# Mutating a minibinder against pseudouridylate synthase

Target, pseudouridylate synthase from a Prevotellaceae bacterium: MNTPQAGPDPATIDVAELLPQQPPFLLIDRMLSYDERTTACRLRITPDNLFCEGQNLSPFGLVESMAQTCAARLGYYNKYILHLEVLIGYIGAVRALQIERLPRVGEDMEVRIEIVQAVLGMTLADATVLVDGERIASAELKIAIAEQNR

Starting minibinder, 76 residues: DNIKKILKLLIELLDEVVKSDESEDEKKEAKEMIKEIKEFLKKEKKMKADERLLIALKLMNKAQIILFNYFIKKFN

The target site includes the hydrophobic residues F25, L50, F51 and F60, acidic E53 and E64, a loop around Q21, and a strand from G89 to V94. The binder meets it with helices 1 and 3.

All structures and outcomes here are computed, not measured. Each step mutates the reference, meaning the best design so far, and is compared with it. Mutated positions are always the binder's.

## Step 1: I to L at position 6, F to Y at position 68

Q: What comes of moving a branch in helix 1 and adding a hydroxyl in helix 3?

A: The pair gives a predicted loss and is dropped. Binder L6 keeps target L50, F51 and F60 and adds F25, while residue 68 stays against target P20. Elsewhere, binder L9 leaves target L50 and binder M60 leaves target E64, which may explain the cost.

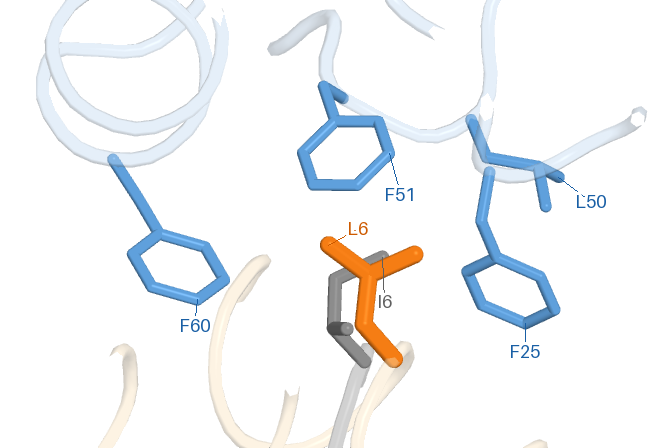
I to L at position 6, with the old side chain gray, the new one orange, and target F25, L50, F51 and F60 blue. These views use one predicted model apiece and draw its polar contacts as dashes; a bond that most other predictions lack is treated as absent in the text.

## Step 2: I to V at position 65

Q: Does trimming one carbon from this helix 3 residue matter?

A: The prediction is about level, so the reference stays. Isoleucine touches target I88 and Y90, whereas valine reaches only Y90. The I88 contact appears dispensable here.

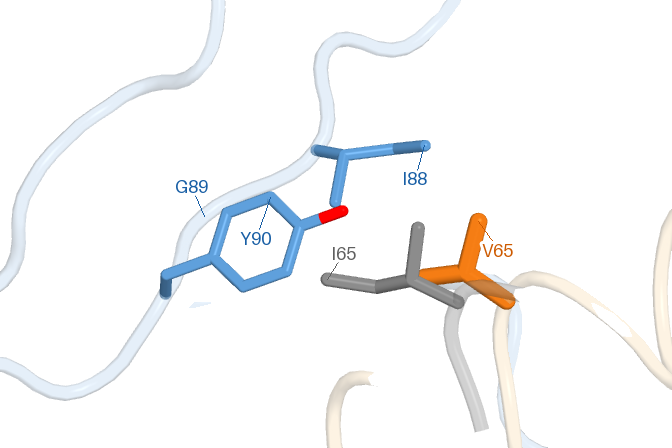
I to V at position 65, beside target I88, G89 and Y90.

## Step 3: I to L at position 6

Q: How does the leucine fare alone?

A: It brings a large predicted loss. As before, it adds target F25 while binder L9 and M60 lose target L50 and E64, respectively. Leucine branches farther from the backbone than isoleucine, which may disturb neighboring packing. The contacts do not explain why step 1 costs less.

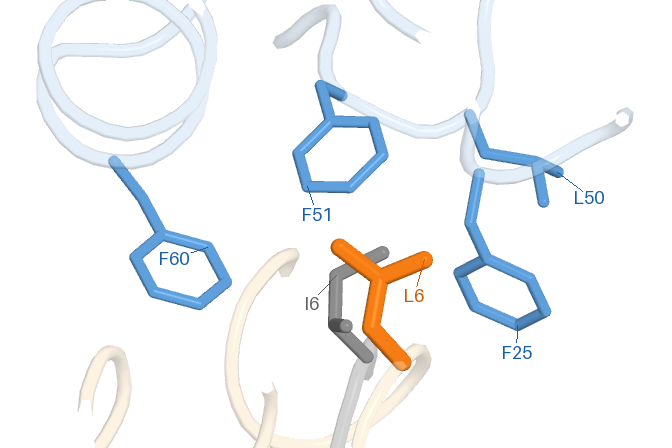
I to L at position 6, among target F25, L50, F51 and F60.

## Step 4: L to V at position 57, M to P at position 60

Q: What do valine and proline do within helix 3?

A: A large predicted loss follows, and the binder cannot be placed reliably. In the reference, binder L57 touches target F60, V63, E64 and I91, and binder M60 touches target F51, F60 and E64. Valine has less reach and proline disrupts helices, so either could be responsible.

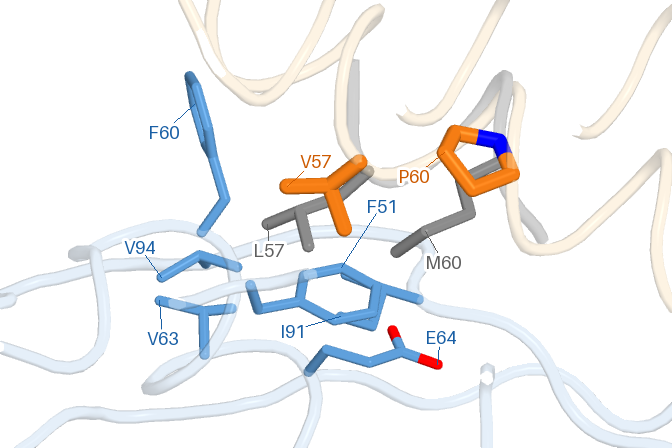
L to V at position 57 and M to P at position 60, with target F51, F60, V63, E64 and I91.

## Step 5: I to V at position 6

Q: What happens with a smaller branched residue here?

A: The result is a predicted gain, and this design becomes the reference. Valine keeps target L50, F51 and F60 and adds F25. Leucine also reaches F25, so that contact alone is no explanation. Valine may fit better because it branches like isoleucine and leaves its neighbors' contacts intact.

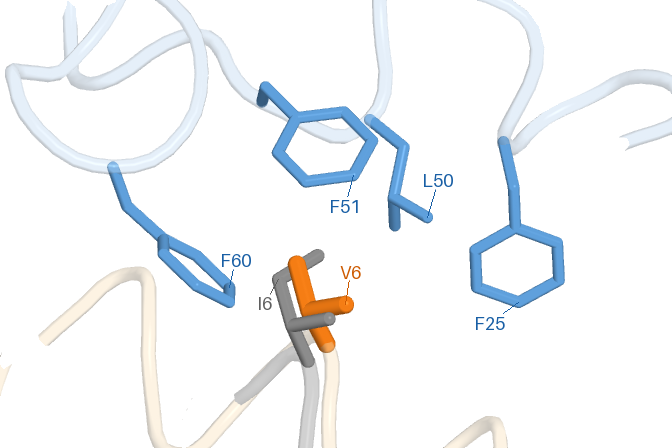
I to V at position 6, among target F25, L50, F51 and F60.

## Step 6: L to A at position 57, I to T at position 65

Q: How does helix 3 respond to two smaller side chains, one polar?

A: The predicted loss is large, with no dependable arrangement of the complex. Alanine probably cannot fill leucine's space against target F60, V63, E64 and I91. Threonine puts a hydroxyl where isoleucine meets target I88 and Y90. Their effects cannot be separated.

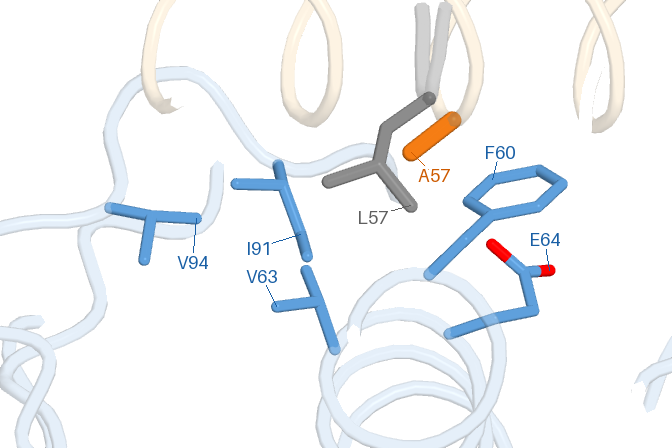
L to A at position 57, with target F60, V63, E64 and I91.

## Step 7: D to H at position 1, N to D at position 61

Q: What if a negative charge leaves the binder's N-terminus and another enters helix 3?

A: Little changes in the prediction, and neither mutation is kept. Residue 1 only grazes target E53 either way. Binder D61, like asparagine, rests against target Y90 and hydrogen-bonds to the I91 backbone, but its charge sits near acidic target E64. Binder K5 gains a hydrogen bond to the target C52 backbone, while binder L57 loses target I91. These effects may cancel.

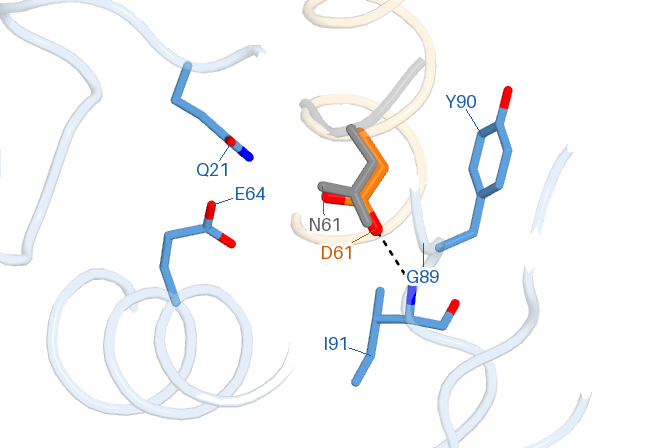
N to D at position 61, near target E64, Y90 and I91.

## Step 8: L to Y at position 10

Q: How does an aromatic ring in helix 1 suit target F25?

A: It produces a predicted loss. Tyrosine touches F25 as leucine does, but binder V6 and Q64 both lose that target ring. The bulkier residue may crowd them away, at a cost that a new hydrogen bond from binder Q64 to the target P20 backbone does not repay.

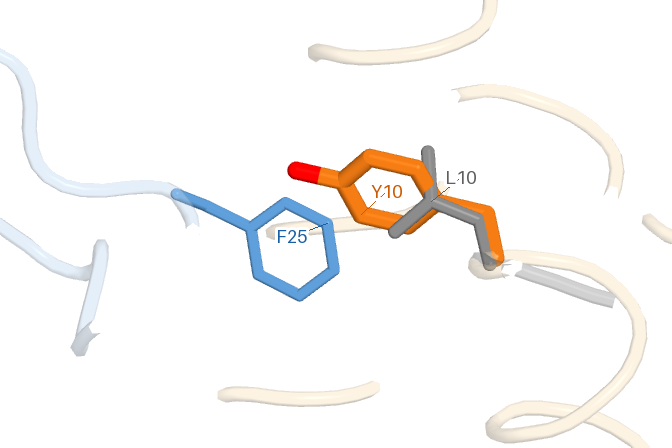
L to Y at position 10, beside target F25.

## Step 9: N to Q at position 61

Q: Does lengthening this amide side chain make a difference?

A: Neither gain nor loss is predicted, so asparagine stays. Glutamine preserves the hydrogen bond to the target I91 backbone but gives up target Y90, while binder I65 picks up target P20. The position seems to tolerate several polar residues.

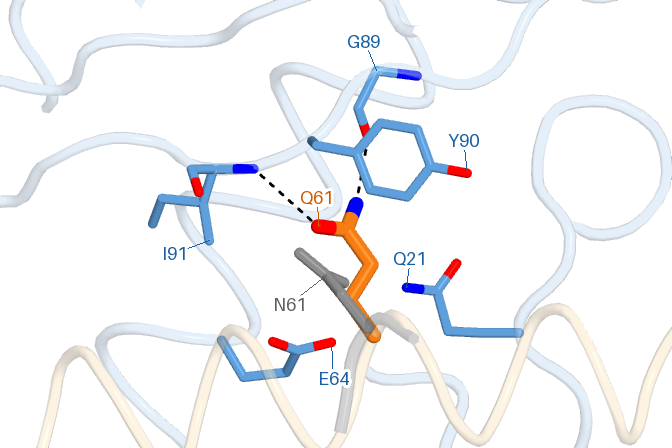
N to Q at position 61, near target G89, Y90 and I91.

## Step 10: N to W at position 2, I to F at position 3

Q: What follows from two aromatic residues at the start of helix 1?

A: They cause a large predicted loss and leave the binder's placement uncertain. In the reference, binder N2 hydrogen-bonds with target L50, E53 and S58, and binder I3 leans on target F60. Tryptophan probably cannot reproduce that compact polar network, though phenylalanine may contribute too.

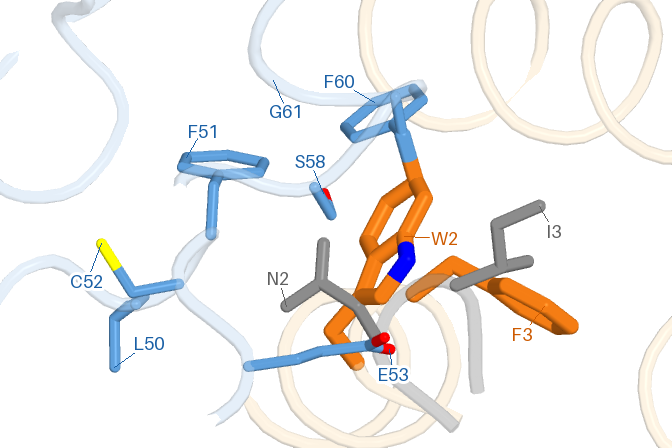
N to W at position 2 and I to F at position 3, with target L50, F51, E53, S58 and F60.

## Step 11: Q to L at position 64

Q: What if this helix 3 amide becomes hydrophobic?

A: The predicted outcome is essentially unchanged, and glutamine remains. Glutamine touches target Q21 and F25, while leucine keeps only F25. Binder N61 also loses its hydrogen bond to the target I91 backbone, suggesting that this bond is not essential.

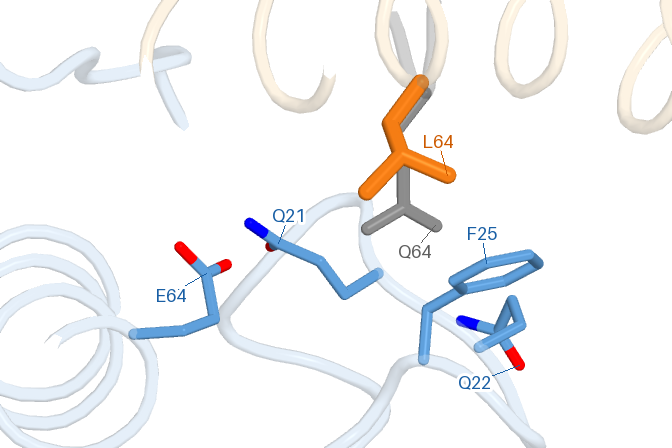
Q to L at position 64, near target Q21 and F25.

## Step 12: Q to R at position 64

Q: And what about a long, positively charged residue there?

A: This time there is a large predicted loss. Arginine keeps target Q21 but loses F25. Binder V6 also leaves target F25, binder I65 leaves target Y90, and binder N61 loses its bond to target I91. Set beside leucine, this suggests that covering F25 matters more than touching Q21.

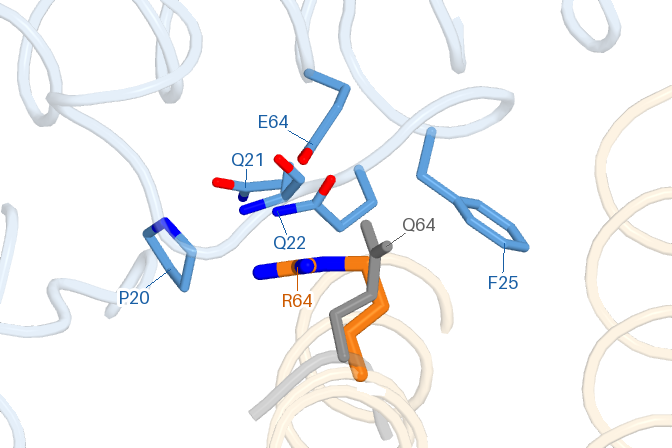
Q to R at position 64, near target Q21, F25 and E64.

## Step 13: L to V at position 57, Q to L at position 64

Q: How do these two helix 3 mutations behave together?

A: Together they give a predicted loss. Binder V57 holds target F60 and V63 but no longer reaches E64 or I91, although binder L53 and L54 find new contacts nearby. Binder L64 behaves as in step 11, where it is neutral, so the shortened residue 57 is the likelier cause.

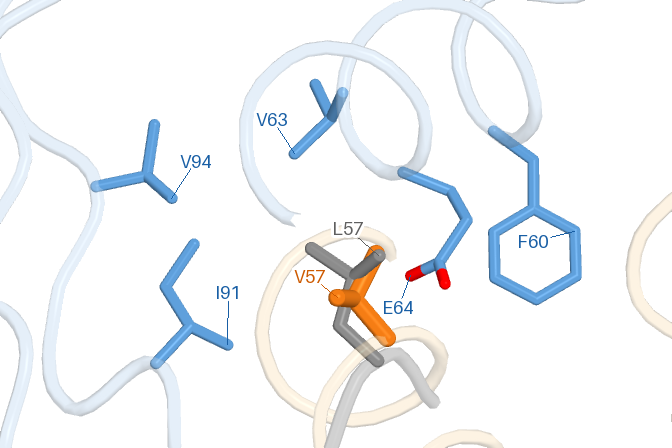
L to V at position 57, with target F60, V63, E64 and I91.

## Step 14: L to F at position 54, F to R at position 71

Q: What do a new ring and a new charge do toward opposite ends of helix 3?

A: They yield a predicted gain, and both join V6 in the reference. Binder F54 extends leucine's contact with target A93 to G92, which binder K58 stops touching. These small strand residues plausibly leave room for a flat ring. Binder R71 reaches target Q22, whereas phenylalanine there has no steady contact. Either mutation, or both, could supply the gain.

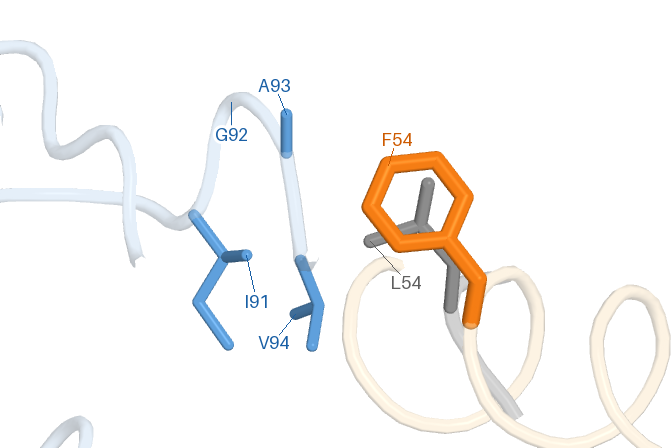
L to F at position 54, beside target G92 and A93.

## Step 15: I to K at position 3, F to T at position 54

Q: What happens when two hydrophobic contact residues turn polar?

A: A loss is predicted. Binder K3 still touches target F60, but binder T54 gives up target G92 and A93 and only brushes V94. Uncovering the strand may be costly, as may placing a charge beside F60.

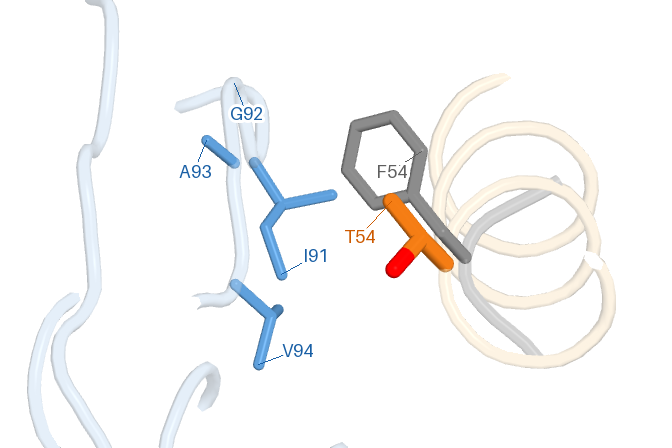
F to T at position 54, beside target G92, A93 and V94.

## Step 16: F to Y at position 54

Q: Does a hydroxyl on this ring change anything?

A: The prediction holds about steady, so phenylalanine stays. Tyrosine keeps target G92 and A93 and adds a hydrogen bond to the G92 backbone. That bond may only repay the cost of taking the hydroxyl out of water.

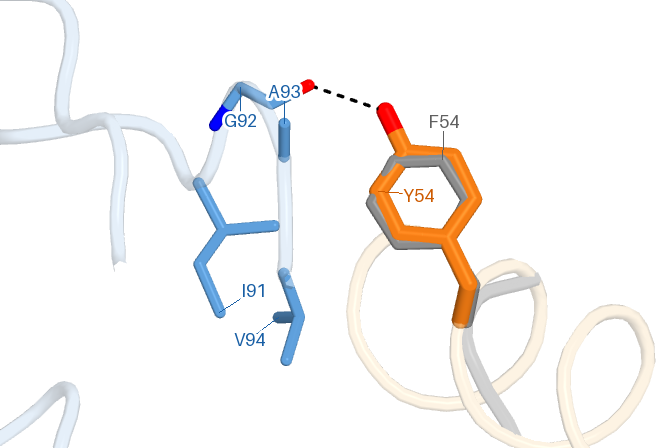
F to Y at position 54, beside target G92 and A93.

## Step 17: V to P at position 6, Q to E at position 64

Q: How do a proline in helix 1 and an acid in helix 3 fare?

A: The combination is a predicted loss. Binder P6 keeps target L50, F51 and F60 but loses F25, and binder N2 loses target S58. The new glutamate keeps target Q21 and F25 and hydrogen-bonds to Q21, yet lies near the target's own E64. Helix strain or charge repulsion may outweigh the new hydrogen bonds here and elsewhere.

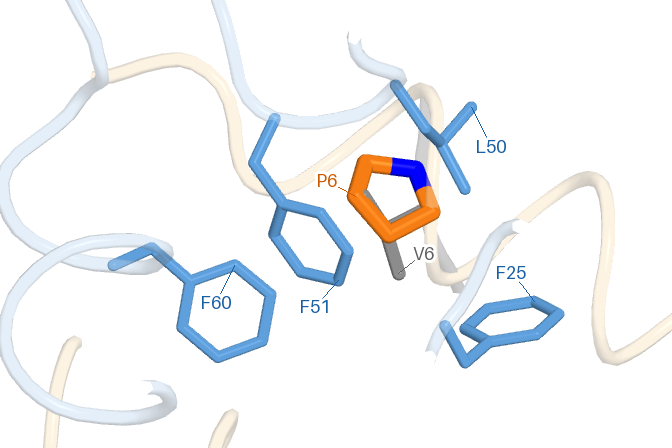
V to P at position 6, among target F25, L50, F51 and F60.

## The final design

The best design overall is: DNIKKVLKLLIELLDEVVKSDESEDEKKEAKEMIKEIKEFLKKEKKMKADERLFIALKLMNKAQIILFNYRIKKFN

It carries I to V at position 6, L to F at position 54 and F to R at position 71. Together they give a large predicted gain over the start, with a confidently modelled interface.

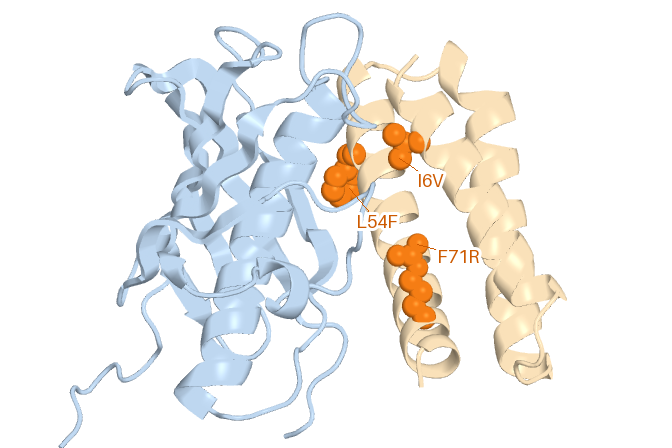
The final complex, with the target pale blue, the binder pale orange, and side chains that differ from the start as orange spheres.

## What this target wants from a binder

The predictions favor closely fitted hydrophobic packing around target F25, L50, F51 and F60. Valine is the best residue tried at binder position 6, and position 57 appears to need leucine's reach. Binder M60 and the hydrogen-bonding N2 look worth preserving, although that evidence comes from paired mutations.

An aromatic residue at position 54, either F or Y, suits target G92 and A93 in designs that also carry binder R71. Position 64 accepts Q or L, both of which touch target F25. Positions 61 and 65 tolerate conservative mutations.

The predictions disfavor leucine at position 6, tyrosine at 10, arginine at 64 and shorter residues at 57. With less certainty, they also argue against prolines in the contact helices, paired aromatics at 2 and 3, and lysine at 3 with threonine at 54. An added contact or hydrogen bond is no assurance of a predicted gain, especially when neighboring residues lose their packing.